The target is a carrier domain-containing protein from Agathobacter rectalis.

Target sequence: MSREDVLKKVINIYSDIVEENTGERPIVEENTVISREDGFDSLGIVDFFVAVEEECGVDLEDSIVQIREASVIENLVDIIYGRILG

Starting binder, a nanobody numbered sequentially along its chain: QVQLVESGGGLVQPGGSLRLSCVASGFTVRDYNINWFRQAPGKEREFVAGVLYYSTNTYYADSVKGRFTVSRDDAKNTVYLQMNSLKPEDTGVYYCKRVKTRRAPPLWGQGTQVTVSS

Predicted structure:
Amino acid sequence: MSREDVLKKVINIYSDIVEENTGERPIVEENTVISREDGFDSLGIVDFFVAVEEECGVDLEDSIVQIREASVIENLVDIIYGRILG
Amino acid sequence: QVQLVESGGGLVQPGGSLRLSCVASGFTVRDYNINWFRQAPGKEREFVAGVLYYSTNTYYADSVKGRFTVSRDDAKNTVYLQMNSLKPEDTGVYYCKRVKTRRAPPLWGQGTQVTVSS
């Protein structure tokens, strides 16, 4: 699983969550700013966390603060990819 | 008791091949991501390759892509690292690791020495 594969998974999971919460699927790229107002709220972050752990076989509990503080999609990808390679 | 035990290391000439084994005891290896790392003298331990739990999906550091292959034999509870076209820079102690999950702490093997020298 490459970093690009992780990027695709992150985008898909994030987009599913935002679509579920807002009714519209966003266009998401690595530099997309994460908006906590539009559908990636406190519950969306939990859903993201769980989905990523299941898809990637990693424990993200030690990264939860970093995930909550992420500004762009790239930040999430780097956190998750680092856990996969860890 | 849970453990991982690496074997198959040795001295090999550049361009040669080795197959490392990582045998798991006390847990089912397919339930976890299993990663290979290596550590050269005076350097930090670095990621080499791994296999995703319950899957045939494998992943590699750029420095070993096309030369190394990870596989898992569920019946033998073993993960393999096939190393081809070995280079002196591949020299180091090779470790397998069971990646941390919510149910289980990380687990390291003891390591096996690989030396690539003419």

All structures and effects on binding described here are computed predictions, not measurements.

Does a variant with Y to M at position 53, T to D at 56, T to I at 101 and P to E at 106 retain less affinity than the starting binder?

Result: No, it is predicted to hold more, and all four substitutions are carried forward. In CDR2, M53 still rests against target G57 but lacks tyrosine's hydrogen bond to the target's E54 backbone. In CDR3, I101 only grazes the target, as threonine did, while D56 and E106 make no lasting contact. Binder R102 gains close contact with target E53, and binder N57 loses a hydrogen bond to target M1. No single substitution can be credited.

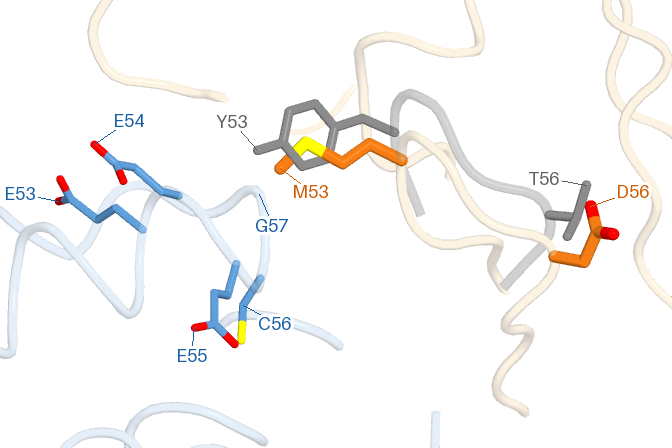
Y to M at 53 and T to D at 56 beside target E53 to G57, with old side chains gray, new ones orange and target residues blue. The close-ups each come from a single predicted structure, whose polar contacts are dashed; the description keeps to bonds found in a majority of the models.

Do N to L at position 57, Y to H at 59, V to H at 99 and R to N at 102 improve binding, or are they a liability?

Result: They are a large predicted liability, leaving no reliable bound arrangement. Binder N57 and V99 only skimmed the target, but Y59 covered target M1, I84 and L85, and R102 formed a salt bridge with target E53. A smaller, more polar histidine may suit that hydrophobic patch poorly, though the four effects cannot be separated.

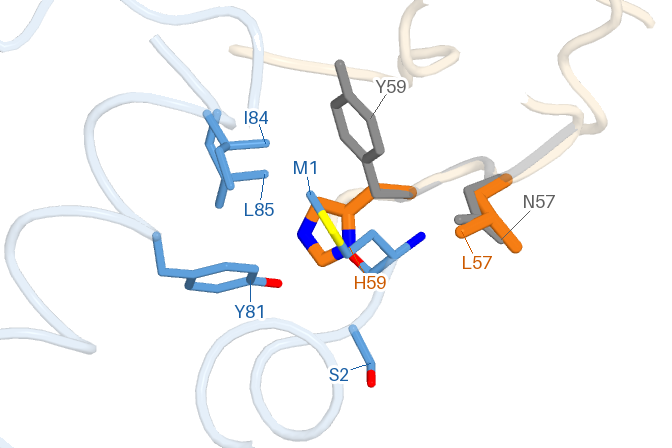
Y to H at 59 and N to L at 57 near target M1, I84 and L85, overlaid on the earlier pose.

Could you say whether R to Y at position 102 is a favorable change?

Result: No, it is predicted to be very unfavorable, and the binder cannot be placed with confidence. Arginine lay against target E53 and paired with its charge. A bulky, rigid ring may be unable to fit here while offering that glutamate a polar partner.

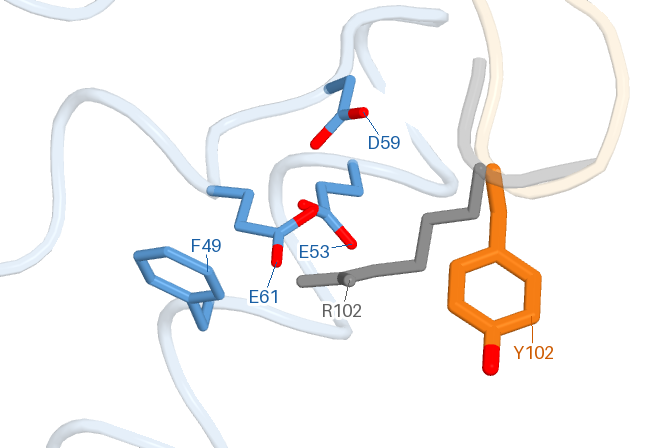
R to Y at 102 near target F49, E53, D59 and E61, overlaid on the earlier pose.

Is N to D at position 33, together with T to K at 58, an upgrade?

Result: No, it is a steep predicted downgrade, with no dependable docking. N33, in CDR1, hydrogen-bonded to the backbone of target C56 and G57, while binder T58 bonded backbone to backbone with target M1. Aspartate lacks asparagine's hydrogen-bond donor and brings negative charge to an acidic surface, a plausible cause, though the lysine may contribute.

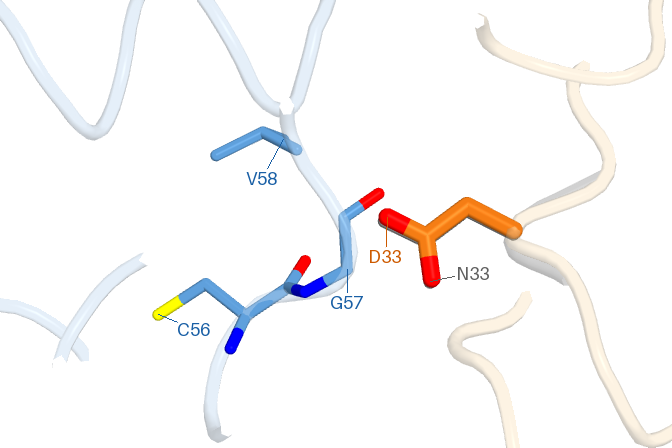
N to D at 33 beside target C56, G57 and V58, overlaid on the earlier pose.

Does K to E at position 100 strengthen or weaken the complex?

Result: It greatly weakens the predicted complex, whose arrangement becomes uncertain. This CDR3 lysine formed a salt bridge with target D59, so reversing its charge probably turns attraction into repulsion.

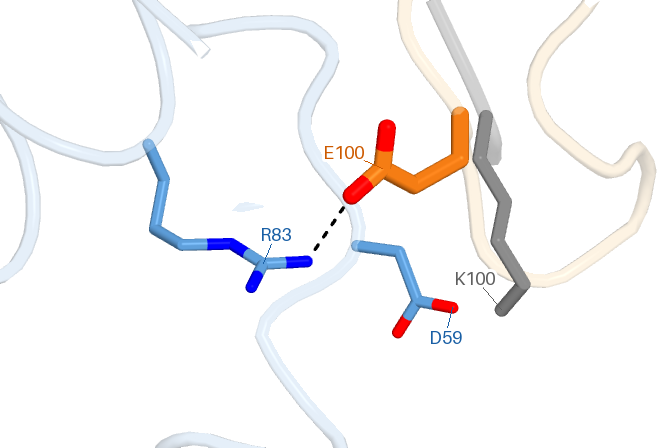
K to E at 100 with target D59 and R83.

Would the variant with R to S at position 102 bind more weakly than the best design so far, or more strongly?

Result: More strongly, by prediction, and S102 is kept. The salt bridge to target E53 gives way to hydrogen bonds from both serine's backbone and its side chain. Binder I101 now lies against target E53 and binder M53 against target E54. Binder N57 regains its bond to target M1, while N33 loses the one to target G57. A small polar residue seems to let CDR3 settle closer to the glutamate, so positive charge is not essential here.

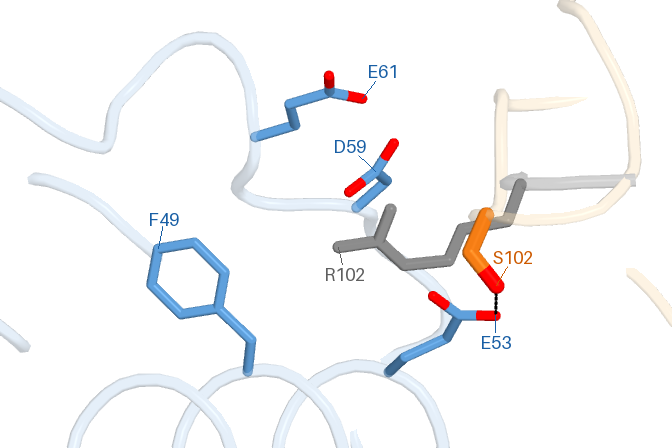
R to S at 102 among target F49, E53, D59 and E61.

Does a variant with Y to G at position 54 and N to S at 57 retain less affinity than the best design so far?

Result: No, it is expected to hold more, and both substitutions stay. Binder position 54 makes no lasting contact either way, and S57 only brushes target M1, which asparagine leaned on and hydrogen-bonded to. Binder N35 also loses a bond to target G86, and M53 its contact with target E54. These losses do not explain the gain.

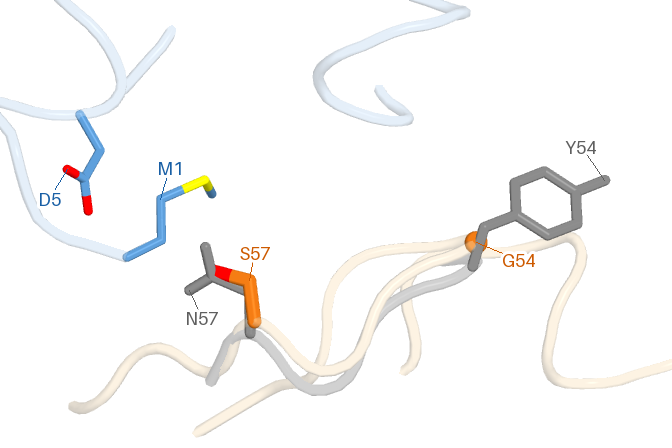
N to S at 57 and Y to G at 54 with target M1 and D5.

Do L to N at position 52 and Y to F at 59 improve binding, or are they a liability?

Result: They are a serious predicted liability, and no trustworthy complex emerges. L52, in CDR2, nestled against target M1 and C56, and binder Y59 against target M1, I84 and L85. Making a hydrophobic contact polar at 52 is a likely cost, but the loss of tyrosine's hydroxyl may matter too.

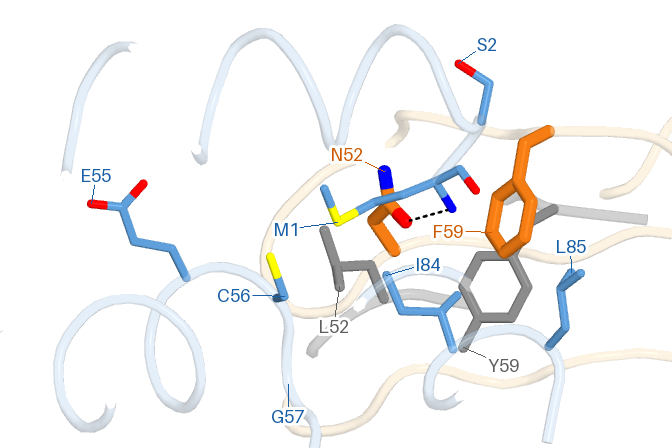
Y to F at 59 and L to N at 52 near target M1, C56, I84 and L85.

Is S to N at position 57, with S to P at 102, a favorable change?

Result: No, the prediction is strongly unfavorable. N57 restores contact with target M1, and binder N33, N35 and K100 gain hydrogen bonds to the target's backbone. However, P102 sits against target D59, and both serine's bonds and I101's contact with target E53 disappear. Proline has neither a backbone NH nor a hydroxyl, which makes it the likelier cause, although position 57 changes too.

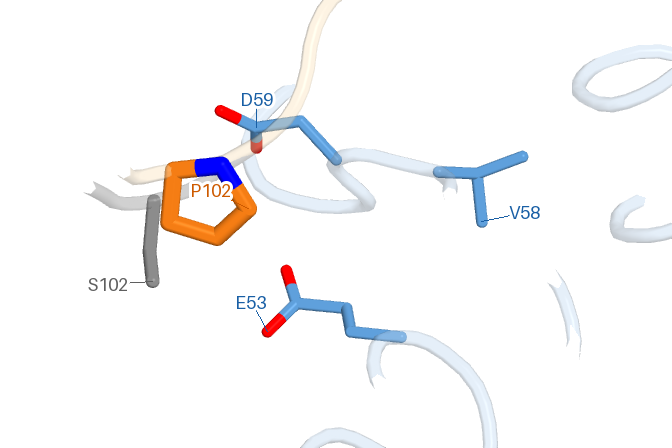
S to P at 102 beside target E53, V58 and D59.

Is K to R at position 100 an upgrade?

Result: No, it is more of a sidegrade in the prediction, so lysine stays. Arginine keeps the salt bridge to target D59 and adds one to target D62, but it also approaches the positively charged target R83. The extra attraction and repulsion may cancel.

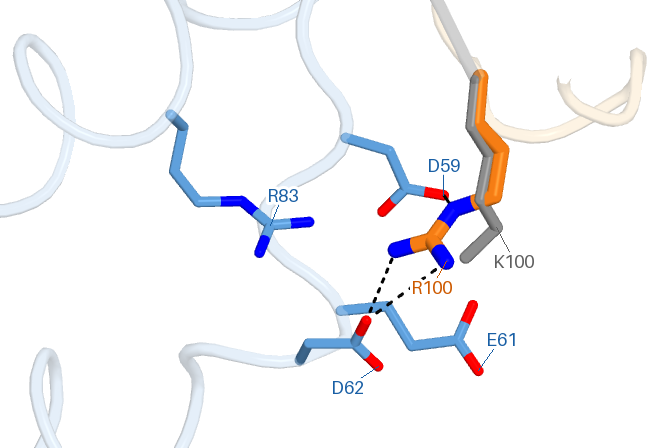
K to R at 100 among target D59, E61, D62 and R83.

Does L to F at position 52 strengthen or weaken the complex?

Result: It sharply weakens the modelled complex. Phenylalanine still meets target M1 and C56. Binder M53 gains contact with target E55 and C56, and K100 a backbone bond to target D59, while binder N33 no longer rests on target G57. The larger ring may shift the neighboring loops, suggesting that shape matters as well as hydrophobicity.

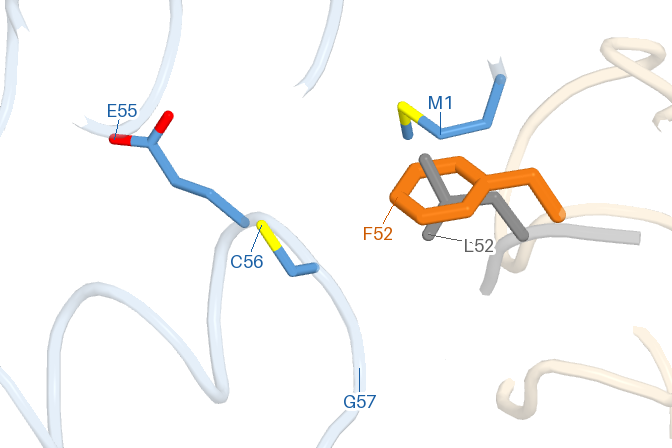
L to F at 52 beside target M1, E55, C56 and G57.

Would a variant with I to T at position 101 and S to R at 102 bind more weakly or more strongly?

Result: Much more weakly, by prediction. Both CDR3 positions revert to their starting residues. R102 lies against target F49 and E53 and restores the salt bridge, and binder N33, N35 and K100 gain bonds to the target's backbone. Yet serine's hydrogen bonds are gone, and T101 only skims target G57 and D59. The close fit of isoleucine and serine around target E53 appears to be worth more.

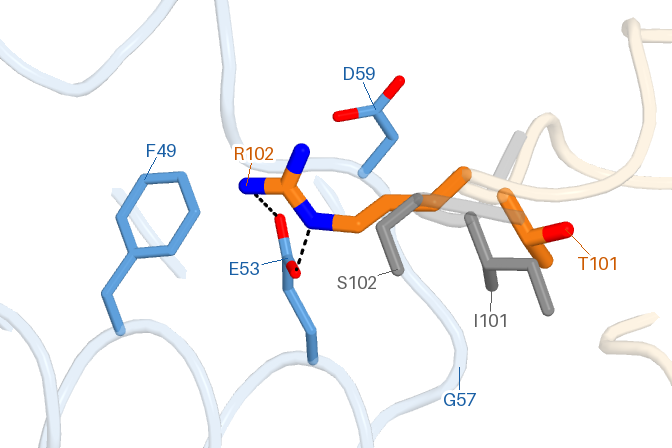
S to R at 102 and I to T at 101 near target F49, E53, G57 and D59.

Does the variant with M to A at position 53 retain less affinity than the best design so far?

Result: Yes, it is predicted to retain far less, with no well-defined binding position. Methionine, like tyrosine before it, covered target G57. Glycine has no side chain to meet the binder halfway, so alanine is probably too short to reach it.

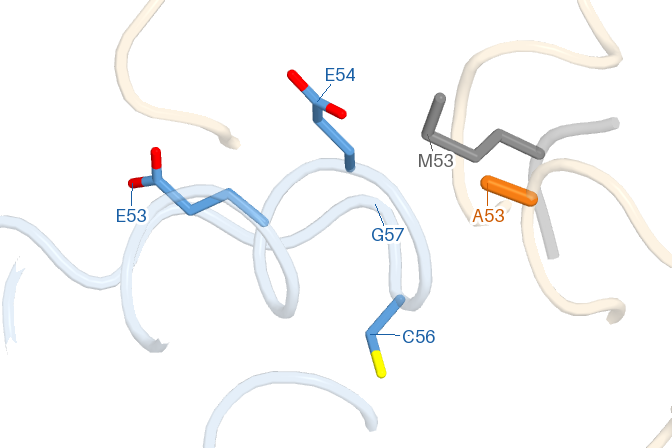
M to A at 53 beside target E53, E54, C56 and G57.

Do L to R at position 52, M to A at 53, D to G at 56 and K to E at 100 improve binding, or are they a liability?

Result: They are a major predicted liability, and the docking becomes unreliable. Binder D56 had no lasting contact, but the others held target M1, C56, G57 and D59. The substitutions at 53 and 100 are each damaging alone, so little can be learned about the other two.

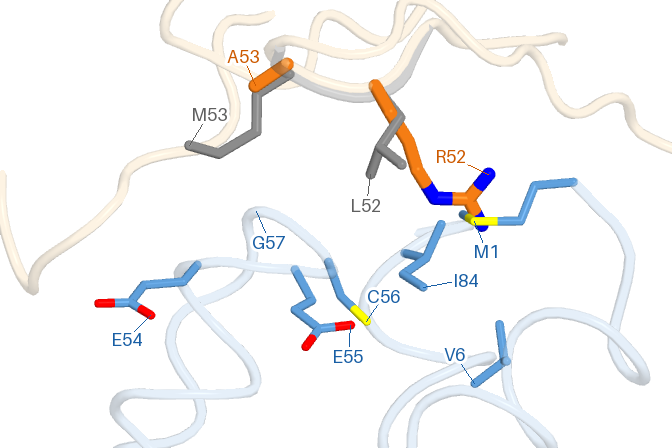
L to R at 52 and M to A at 53 near target M1, C56 and G57, overlaid on the earlier pose.

Could you say whether N to E at position 35, with L to K at 52, is favorable?

Result: No, it is computed to be highly unfavorable, giving no convincing complex. N35, in CDR1, hydrogen-bonded to the backbone of target I84. Glutamate cannot donate such a bond, and lysine puts a charge where leucine met target M1 and C56. Either could be responsible.

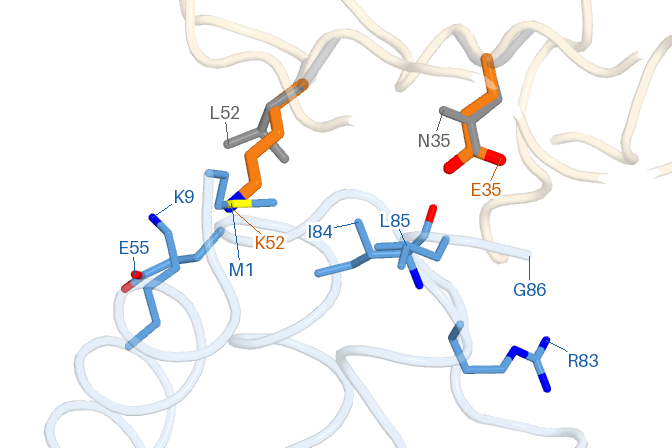
L to K at 52 and N to E at 35 near target M1, E55 and I84, overlaid on the earlier pose.

Is L to I at position 52, with I to H at 101, an upgrade?

Result: No, it is a large predicted downgrade, and the binder's placement is uncertain. Isoleucine branches nearer the backbone than leucine and may fit target M1 and C56 less well. Histidine may instead upset CDR3 where I101 met target E53, and the trial cannot distinguish the two.

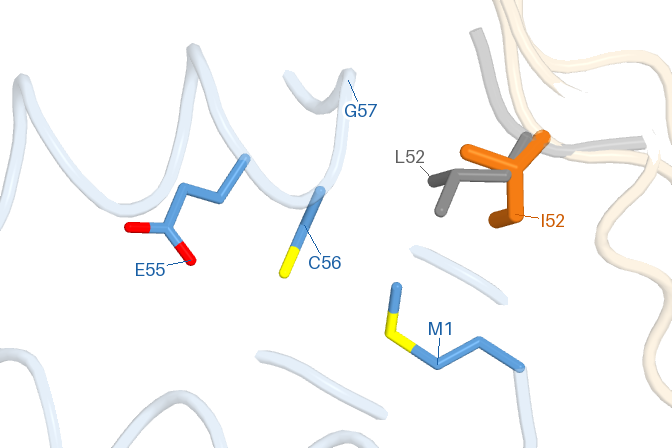
L to I at 52 beside target M1, E55, C56 and G57.

Do L to A at position 52, K to G at 97, V to T at 99 and S to Q at 102 strengthen or weaken the complex?

Result: They are predicted to weaken it severely, leaving no credible bound state. Alanine shortens the side chain facing target M1 and C56, glycine removes the lysine that bonded to target G86's backbone, and glutamine replaces the compact serine at target E53. Binder V99 made only glancing contact. Several losses probably add up.

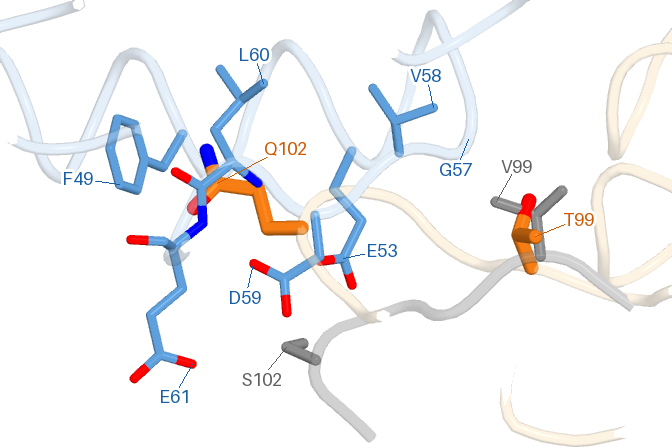
S to Q at 102 and V to T at 99 near target E53, G57 and V58, overlaid on the earlier pose.

Would the variant with T to D at position 58 bind more weakly or more strongly?

Result: Probably neither, as the predictions are roughly equal, so threonine stays. The bond to target M1 persists, and binder M53 gains contact with target E54. Because that bond joins two backbones, the side chain at 58 seems to matter little.

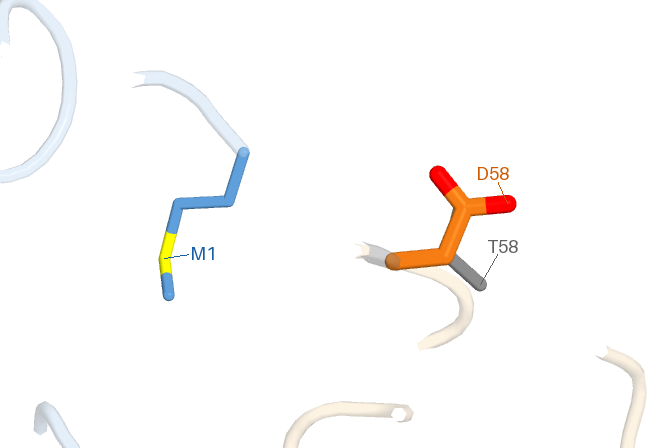
T to D at 58 beside target M1.

The best design overall has a confidently modelled interface and is predicted to bind far better than the start. It carries M53, G54, D56, S57, I101, S102 and E106.

Final sequence: QVQLVESGGGLVQPGGSLRLSCVASGFTVRDYNINWFRQAPGKEREFVAGVLMGSDSTYYADSVKGRFTVSRDDAKNTVYLQMNSLKPEDTGVYYCKRVKISRAPELWGQGTQVTVSS

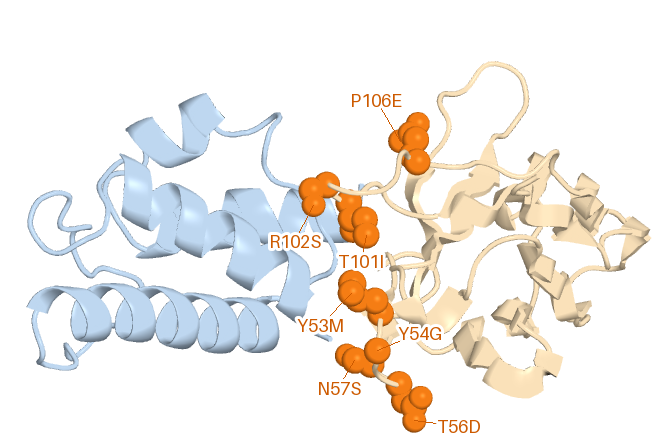
The final complex, with the target pale blue, the binder pale orange and side chains that differ from the start as orange spheres.

Against this target, the predictions favor hydrophobic contact around its two chain ends. Binder L52 meets target M1 and C56, Y59 covers target M1, I84 and L85, and framework F47 and F37 meet target L85 and G86. Position 53 needs enough length to cover target G57, as methionine has. Binder N33, N35 and K97 hydrogen-bond to the target's backbone, though none is tested alone, and position 58 bonds through its own backbone, accepting threonine or aspartate.

On the target's acidic face, the predictions favor lysine or arginine at binder position 100 for target D59, and a small hydrogen-bonding serine at 102, beside I101, for target E53. They disfavor negative charge at 100, alanine at 53, phenylalanine at 52, and tyrosine or probably proline at 102. Every variant that replaces L52 fares much worse, though most carry other substitutions too. An added salt bridge or extra contacts do not by themselves improve predicted binding.